Side-chain swaps in an antibody Fv against a bacterial thioredoxin domain

The target was a thioredoxin domain-containing protein from Bacteria candidate phyla, possibly just one domain of it. All structures and outcomes here are model predictions, not experimental results.

Target sequence: MKIIKIGAKWCPGCIVMKPRWKEIEEKDTALKTVYYDFDENKKEIQEYVKKGSNLPVFIFIGEDGKELERLQGEVTAEILLGLIKKYKNK

Starting Fv: VH: EVQLVESGGGLVQPGGSLRLSCAASGFTLRVYTMHWVRQSPGKGLEWVARILVVEDYKRYADSVKGRFTISADTSKNTAYLQMNSLRAEDTAIYYCSRDYSGSDFALGYWGQGTLVTVSS VL: DIQMTQSPILLSASVGDRVTITCRASQDIYLGVAWYQQRTNGSPRLLIYSDSKLQSGVPSRFSGSRSGTDFTLTISSLQPEDIADYYCQQETSKSVTFGAGTKVEIK

Computed backbone of the complex, before any changes:
Amino acid sequence: MKIIKIGAKWCPGCIVMKPRWKEIEEKDTALKTVYYDFDENKKEIQEYVKKGSNLPVFIFIGEDGKELERLQGEVTAEILLGLIKKYKNK
Amino acid sequence: EVQLVESGGGLVQPGGSLRLSCAASGFTLRVYTMHWVRQSPGKGLEWVARILVVEDYKRYADSVKGRFTISADTSKNTAYLQMNSLRAEDTAIYYCSRDYSGSDFALGYWGQGTLVTVSS
Amino acid sequence: DIQMTQSPILLSASVGDRVTITCRASQDIYLGVAWYQQRTNGSPRLLIYSDSKLQSGVPSRFSGSRSGTDFTLTISSLQPEDIADYYCQQETSKSVTFGAGTKVEIK
């Protein structure tokens, strides 16, 4: 399982989510995450971001490359940890 | 409850200055984007400026760039708009607004506005 | 900057009519569009965010949609309290842009 994180420097929710992800990733060093900046990584985000989305976006990708689930906006660490556990071996 | 109260509007001559205040209550400014939006008589809404407070990240409409300065004072829970070199076309009701909790790119909370009149 | 061309400028309709307001963006917009209502002597009020999501407390007769660069606000059954000006809005890293507005009145 891999997680795509998409944010922007001017996005309040992205600022709030940064320390939440830092804490999660420090405690789970095997977790595979990739970050794209909405303004600087436009080609990469076209594959993942749907028109009309909010930011930030978090996309859980299975080992087969298919999308398992996505979240938009601020989410609690509890929600993120729950989904990480749910999809850990997918 | 979230409230925004604008003040500091008034009558000013062209070339003059005013400082608008937006007193916030029911939340702390730090992690929000505060906006100023104006509305001239017989015209629609025109965005003026925004600040993402914690980052001191500011953006301005081209029409006010170099003349207006947005700022915030977290100790007073207040946002400001310093308006310099005022022109007749700056005459408007000025609203302050905060981003909506469900979407950073929508303006979910609005004050009542304060009138700025630029006239000889 | 992205321009939001809003139409019509004036919309006259009867109570109970279905009314539609359109904004066209000058470029593709990836982030969601918002819609606002402003009654006479009132402040703007958020109705719709992220193209189609209703703000809490907004009546279900309001809806929003996107088709390409065209964005619509629909009132399924116009009520007297819906007399107001309506604005679309988008935001980028540089700026915020509103449509010019639509005045809705009862004919």

Numbering runs sequentially along each chain, without an antibody scheme. The starting design sat around the target's Trp10, touching it with heavy-chain Leu52, Tyr57 and Phe105 and light-chain Leu31, Glu91 and Ser93. On one side, the heavy chain reached the target's Pro12, Ile15 and Val16. On the other, light-chain Tyr30 lay against the target's Phe38, Gln46 and Lys51 and made backbone hydrogen bonds with its Gly52 and Ser53, while light-chain Asp28 formed a salt bridge with that lysine. This design served as the first lead.

1. Under heavy-chain L52Y and S103L, predicted binding was severely impaired. Leu52, in CDR-H2, had rested on the target's Trp10 and Pro12, while Ser103, in CDR-H3, only grazed its Asn54. The candidate had no reliable pose. Both swaps added bulk, but neither could be blamed individually.

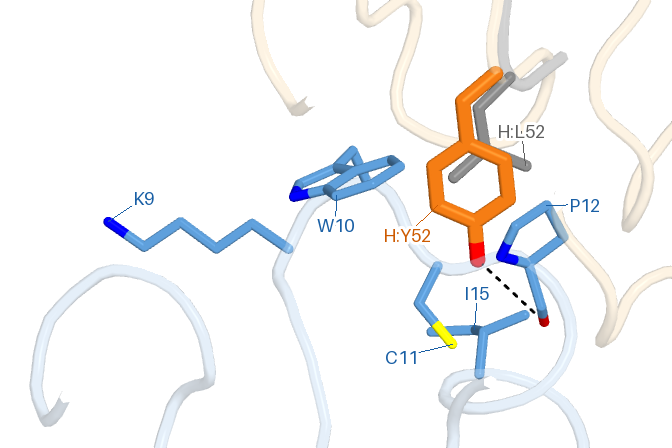
Heavy-chain L52Y near target Trp10, Pro12 and Ile15, with the old side chain gray, the new one orange and target residues blue. Only one of the repeated predictions is pictured each time, with dashes for its possible hydrogen bonds; the description keeps to bonds found in a majority of the models.

2. With light-chain L31W and S93Y in place, the binder was predicted to fall far short of the current lead. Leu31, in CDR-L1, had nestled against the target's Trp10, Phe38 and Leu55, and Ser93, in CDR-L3, also met Trp10. The new rings may have crowded that tryptophan, though there was no dependable pose to check.

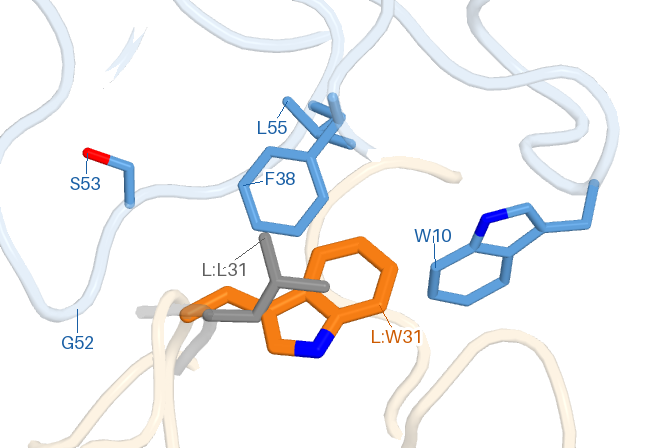
Light-chain L31W, laid onto the earlier design's pose, with target Trp10, Phe38 and Leu55.

3. With heavy-chain D104N, the modelled binder held the target more firmly. Asp104, in CDR-H3, had hardly reached the target's Asn54. Asn104 hydrogen-bonded to that residue through both side chain and backbone, bonded to the backbone of target Gly13 and Leu55, and leaned on Pro12. An amide can donate hydrogen bonds where a carboxylate cannot, which probably suited this stretch of exposed backbone. The candidate became the current lead.

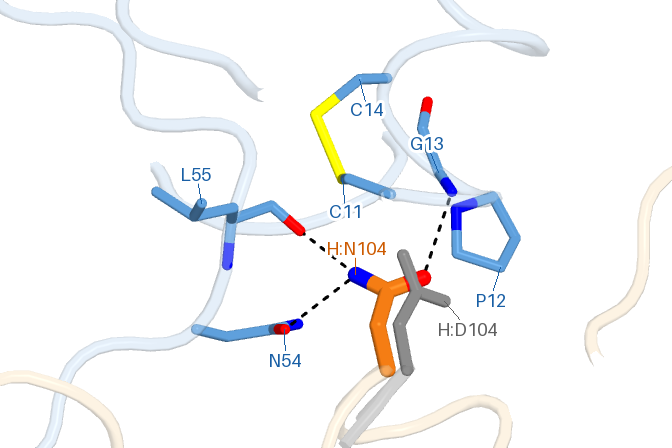
Heavy-chain D104N among target Pro12, Gly13, Asn54 and Leu55.

4. Computed binding under light-chain T92D was sharply weakened. Thr92, in CDR-L3, had only brushed the target's Trp10, and the candidate yielded no trustworthy pose. So marginal a contact did not explain the drop, although the swap did put a second acid beside light-chain Glu91.

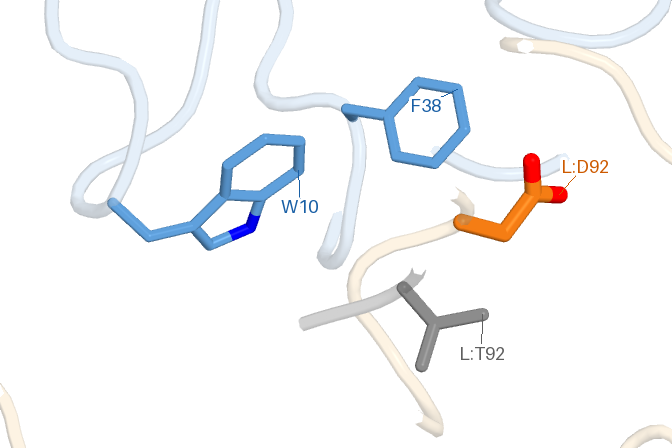
Light-chain T92D near target Trp10 and Phe38.

5. Carrying heavy-chain T33V and light-chain S93F, the binder was expected to underperform the current lead by a wide margin. Thr33, in CDR-H1, had skimmed the target's Trp10 and Pro12, and Ser93 had sat against Trp10. No convincing pose emerged. An aromatic at light-chain 93 was again a suspect, but again it came with another swap.

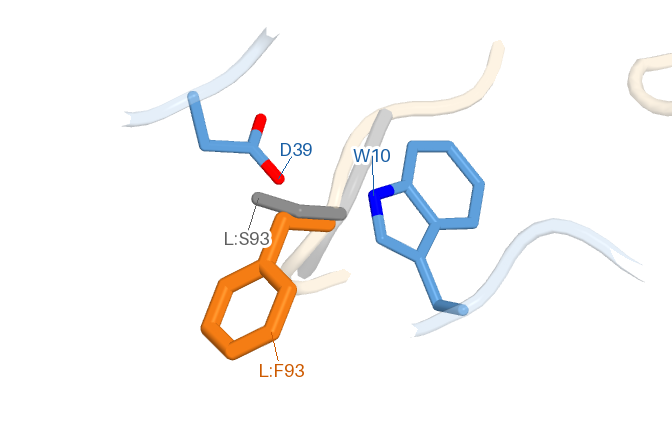
Light-chain S93F beside target Trp10 and Asp39.

6. With light-chain E91Q, the binder gripped the target more tightly in the prediction. This CDR-L3 residue lay against the target's Trp10 both before and after, so the contacts did not account for the gain. Plausibly a neutral amide cost less to bury beside the indole than a charged carboxylate. The swap joined heavy-chain D104N in the current lead.

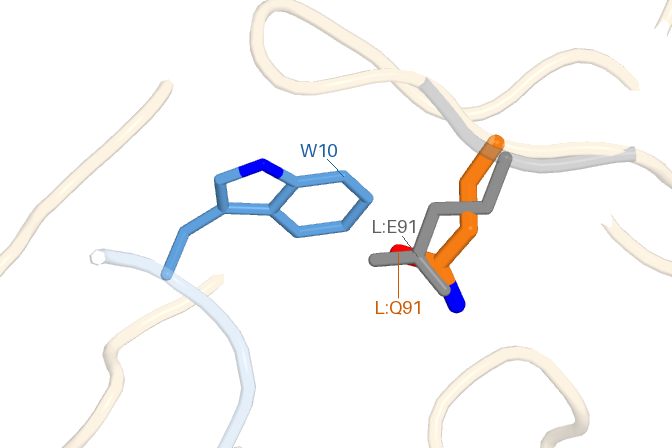
Light-chain E91Q next to target Trp10.

7. Under heavy-chain R50L, modelled binding suffered badly. In the current lead, Arg50 of CDR-H2 lay on the target's Trp10, whereas Leu50 made no lasting contact. The heavy chain also shifted its contacts: Leu52 and Val54 met the target's Ile15 and Thr33 its Pro12, while Leu52 and Asn104 left Pro12 and Val31 left Val16. Leucine was probably too short to replace arginine, whose flat, charged tip suits an aromatic ring.

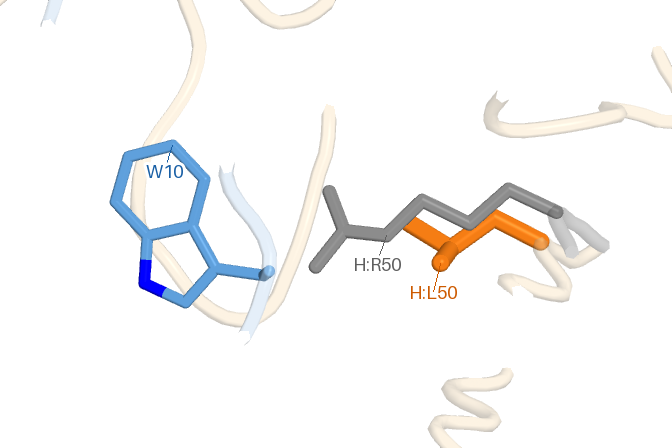
Heavy-chain R50L and target Trp10.

8. With light-chain S93K in place, the binder appeared to match the current lead in predicted binding. Lys93 kept serine's contact with the target's Trp10 and also reached its Asp39, though without a salt bridge. The position evidently had room for a long, flexible side chain but gained nothing clear from it. Serine stayed.

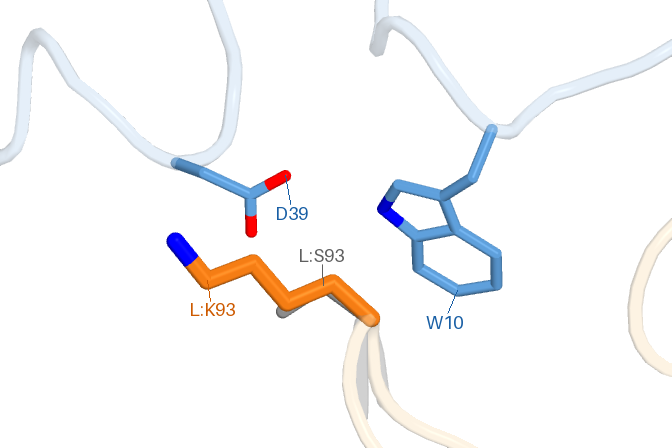
Light-chain S93K with target Trp10 and Asp39.

9. With light-chain Y30W, the computed hold on the target was about as firm as before. Tyr30, in CDR-L1, had covered the target's Phe38, Gln46, Val49 and Lys51 and paired with the Gly52 backbone. Trp30 kept all this, adding contact with target Ile45 and a hydrogen bond to the Val49 backbone. Either ring seemed adequate for this patch, and tyrosine was retained.

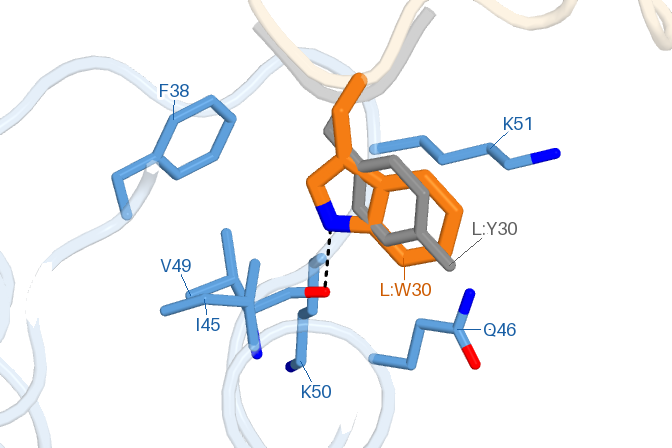
Light-chain Y30W against target Phe38, Ile45, Gln46, Val49 and Lys51.

10. Predicted binding under heavy-chain F105Y and light-chain D51E was greatly reduced. Phe105, in CDR-H3, had been tucked against the target's Trp10, Asn54 and Leu55, while Asp51, in CDR-L2, was at the fringe of its Lys51 and Gly52. The candidate could not be placed with confidence. A hydroxyl may have fitted poorly in the largely nonpolar Phe105 site, but the paired swaps left that unresolved.

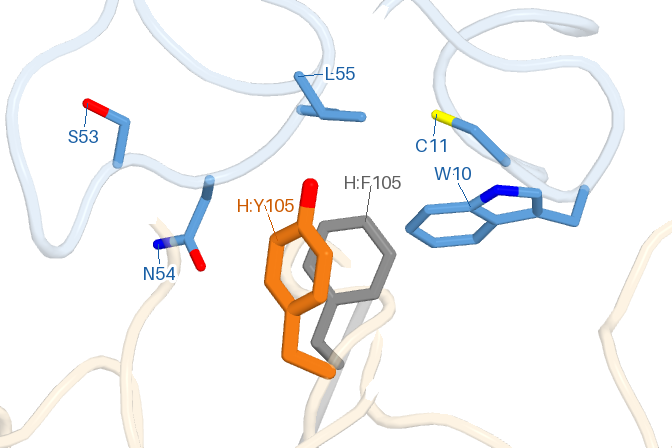
Heavy-chain F105Y among target Trp10, Cys11, Asn54 and Leu55.

11. With heavy-chain F105I in place, the binder was predicted to trail the current lead by a long way. Ile105 still touched the target's Trp10 but no longer its Asn54 or Leu55. Heavy-chain Asn104 lost its bonds to Asn54, and heavy-chain Arg50 came off Trp10. New contacts, including a heavy-chain Ser103 bond to Asn54, did not compensate. Hydrophobicity alone seemed insufficient without the phenyl ring's reach and shape.

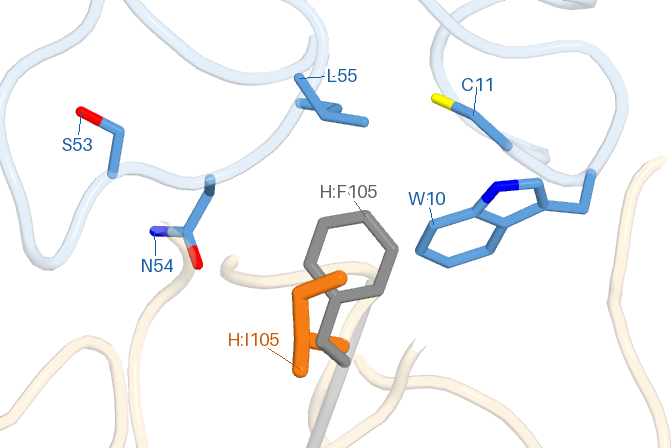
Heavy-chain F105I with target Trp10, Asn54 and Leu55.

12. With heavy-chain G102R and light-chain T92D, the modelled binder held on more firmly. Gly102, in CDR-H3, had offered only a backbone bond to the target's Asn54. Arg102 stretched along target Pro12 and Val16, paired with the Gly13 backbone and formed a salt bridge with Glu74. Heavy-chain Ser103 now bonded to the target's Leu55 backbone, and Asn104 moved from Pro12 to rest on Asn54, while heavy-chain Val31 and Arg50 lost their contacts. Light-chain Asp92, like the threonine, hardly touched Trp10. The contacts pointed to the arginine, but it was never tried alone. T92D, so costly in candidate 4, may have been tolerable now that its neighbor was Gln91. Both swaps entered the current lead.

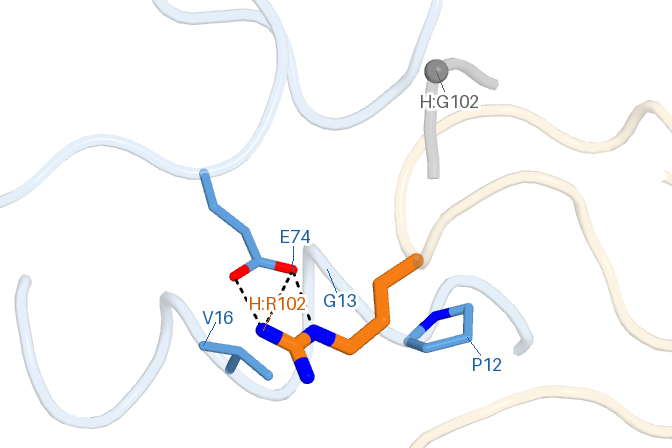
Heavy-chain G102R, with the old binder laid onto the new pose, near target Pro12, Gly13, Val16 and Glu74.

13. Under light-chain G32R, expected binding fell steeply. Gly32, in CDR-L1, had lain lightly by the target's Gly52 and Ser53. Arg32 pressed on both and hydrogen-bonded to target Asn54, Gln72 and the Gly52 backbone. However, heavy-chain Asn104 lost Asn54, and heavy-chain Ser103 lost its backbone pairing with Leu55. The arginine probably displaced CDR-H3 from contacts worth more than its own.

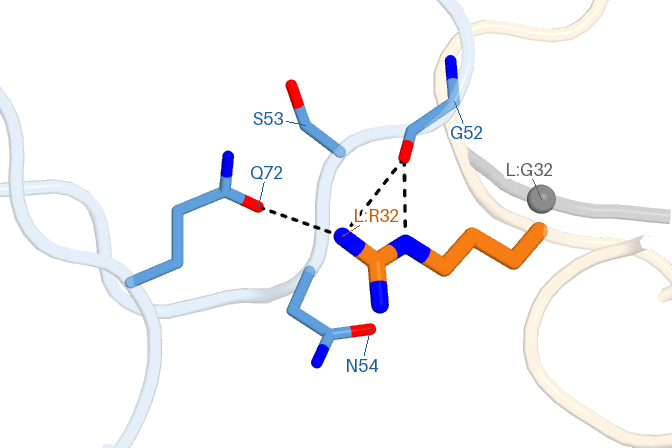
Light-chain G32R beside target Gly52, Ser53, Asn54 and Gln72.

14. With heavy-chain L52G and light-chain L31K in place, the binder came out far behind the current lead in predicted binding. One swap removed the side chain resting on the target's Pro12, and the other brought a charge to its nonpolar Trp10, Phe38 and Leu55. Either could have hurt, and no credible pose was available to separate them.

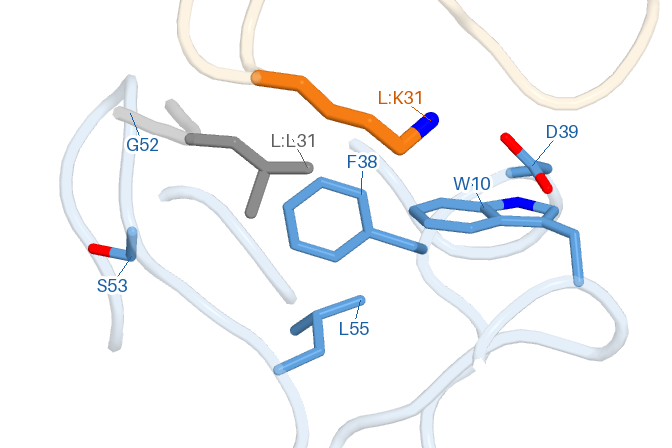
Light-chain L31K near target Trp10, Phe38 and Leu55.

15. With heavy-chain L52F, the binder was computed to hold the target about equally well. Leu52 had by then touched only the target's Pro12, while Phe52 also spanned Trp10 and Ile15. A ring could therefore fit, so bulk here was a doubtful explanation for candidate 1. The wider contact brought no clear benefit, and leucine stayed.

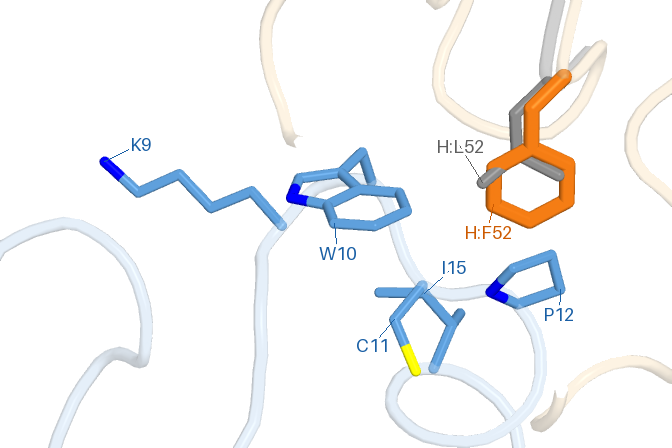
Heavy-chain L52F with target Trp10, Pro12 and Ile15.

16. Predicted binding under light-chain L31V was impaired. Val31 kept the target's Trp10 and Phe38 but no longer reached Leu55. Next door, light-chain Tyr30 lost its contact with target Val49 and its backbone bond to Ser53. The shorter side chain seemed to underfill the site and loosen the loop, so leucine was kept.

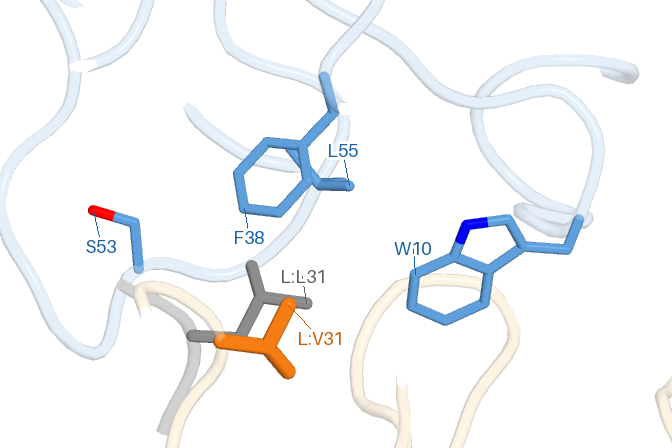
Light-chain L31V among target Trp10, Phe38 and Leu55.

The best design overall was candidate 12, carrying heavy-chain G102R and D104N and light-chain E91Q and T92D. It had a confidently modelled interface and was predicted to bind far better than the start.

Final Fv: VH: EVQLVESGGGLVQPGGSLRLSCAASGFTLRVYTMHWVRQSPGKGLEWVARILVVEDYKRYADSVKGRFTISADTSKNTAYLQMNSLRAEDTAIYYCSRDYSRSNFALGYWGQGTLVTVSS VL: DIQMTQSPILLSASVGDRVTITCRASQDIYLGVAWYQQRTNGSPRLLIYSDSKLQSGVPSRFSGSRSGTDFTLTISSLQPEDIADYYCQQQDSKSVTFGAGTKVEIK

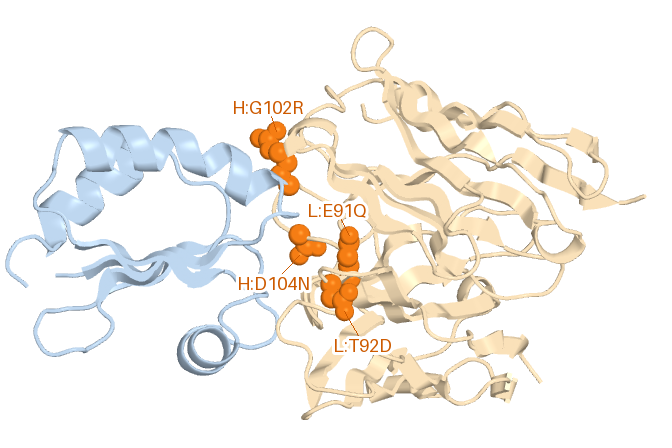
The whole final complex, with the target pale blue, the binder pale orange and side chains that differ from the start as orange spheres.

For this target, the predictions favored a close, mostly uncharged fit around its Trp10 and Leu55: phenylalanine at heavy-chain 105, leucine at light-chain 31 and glutamine rather than glutamate at light-chain 91. Along the target's Asn54 and Leu55, they favored neutral hydrogen bonding from heavy-chain Ser103 and Asn104, with glycine at light-chain 32 apparently leaving room for it. Charged pairs sat toward the edges, with heavy-chain Arg102 meeting target Glu74 and light-chain Asp28 meeting target Lys51, though neither was tested alone. Light-chain 30 accepted tyrosine or tryptophan, light-chain 93 serine or lysine, and heavy-chain 52 leucine or phenylalanine.

The predictions argued against shrinking heavy-chain Phe105 or light-chain Leu31, replacing heavy-chain Arg50 with leucine, putting arginine at light-chain 32, and having acids at both light-chain 91 and 92. Aromatics at light-chain 93 remained suspect, on paired swaps only. Extra contacts were not enough in themselves, especially when they came at the expense of the CDR-H3 hydrogen bonds.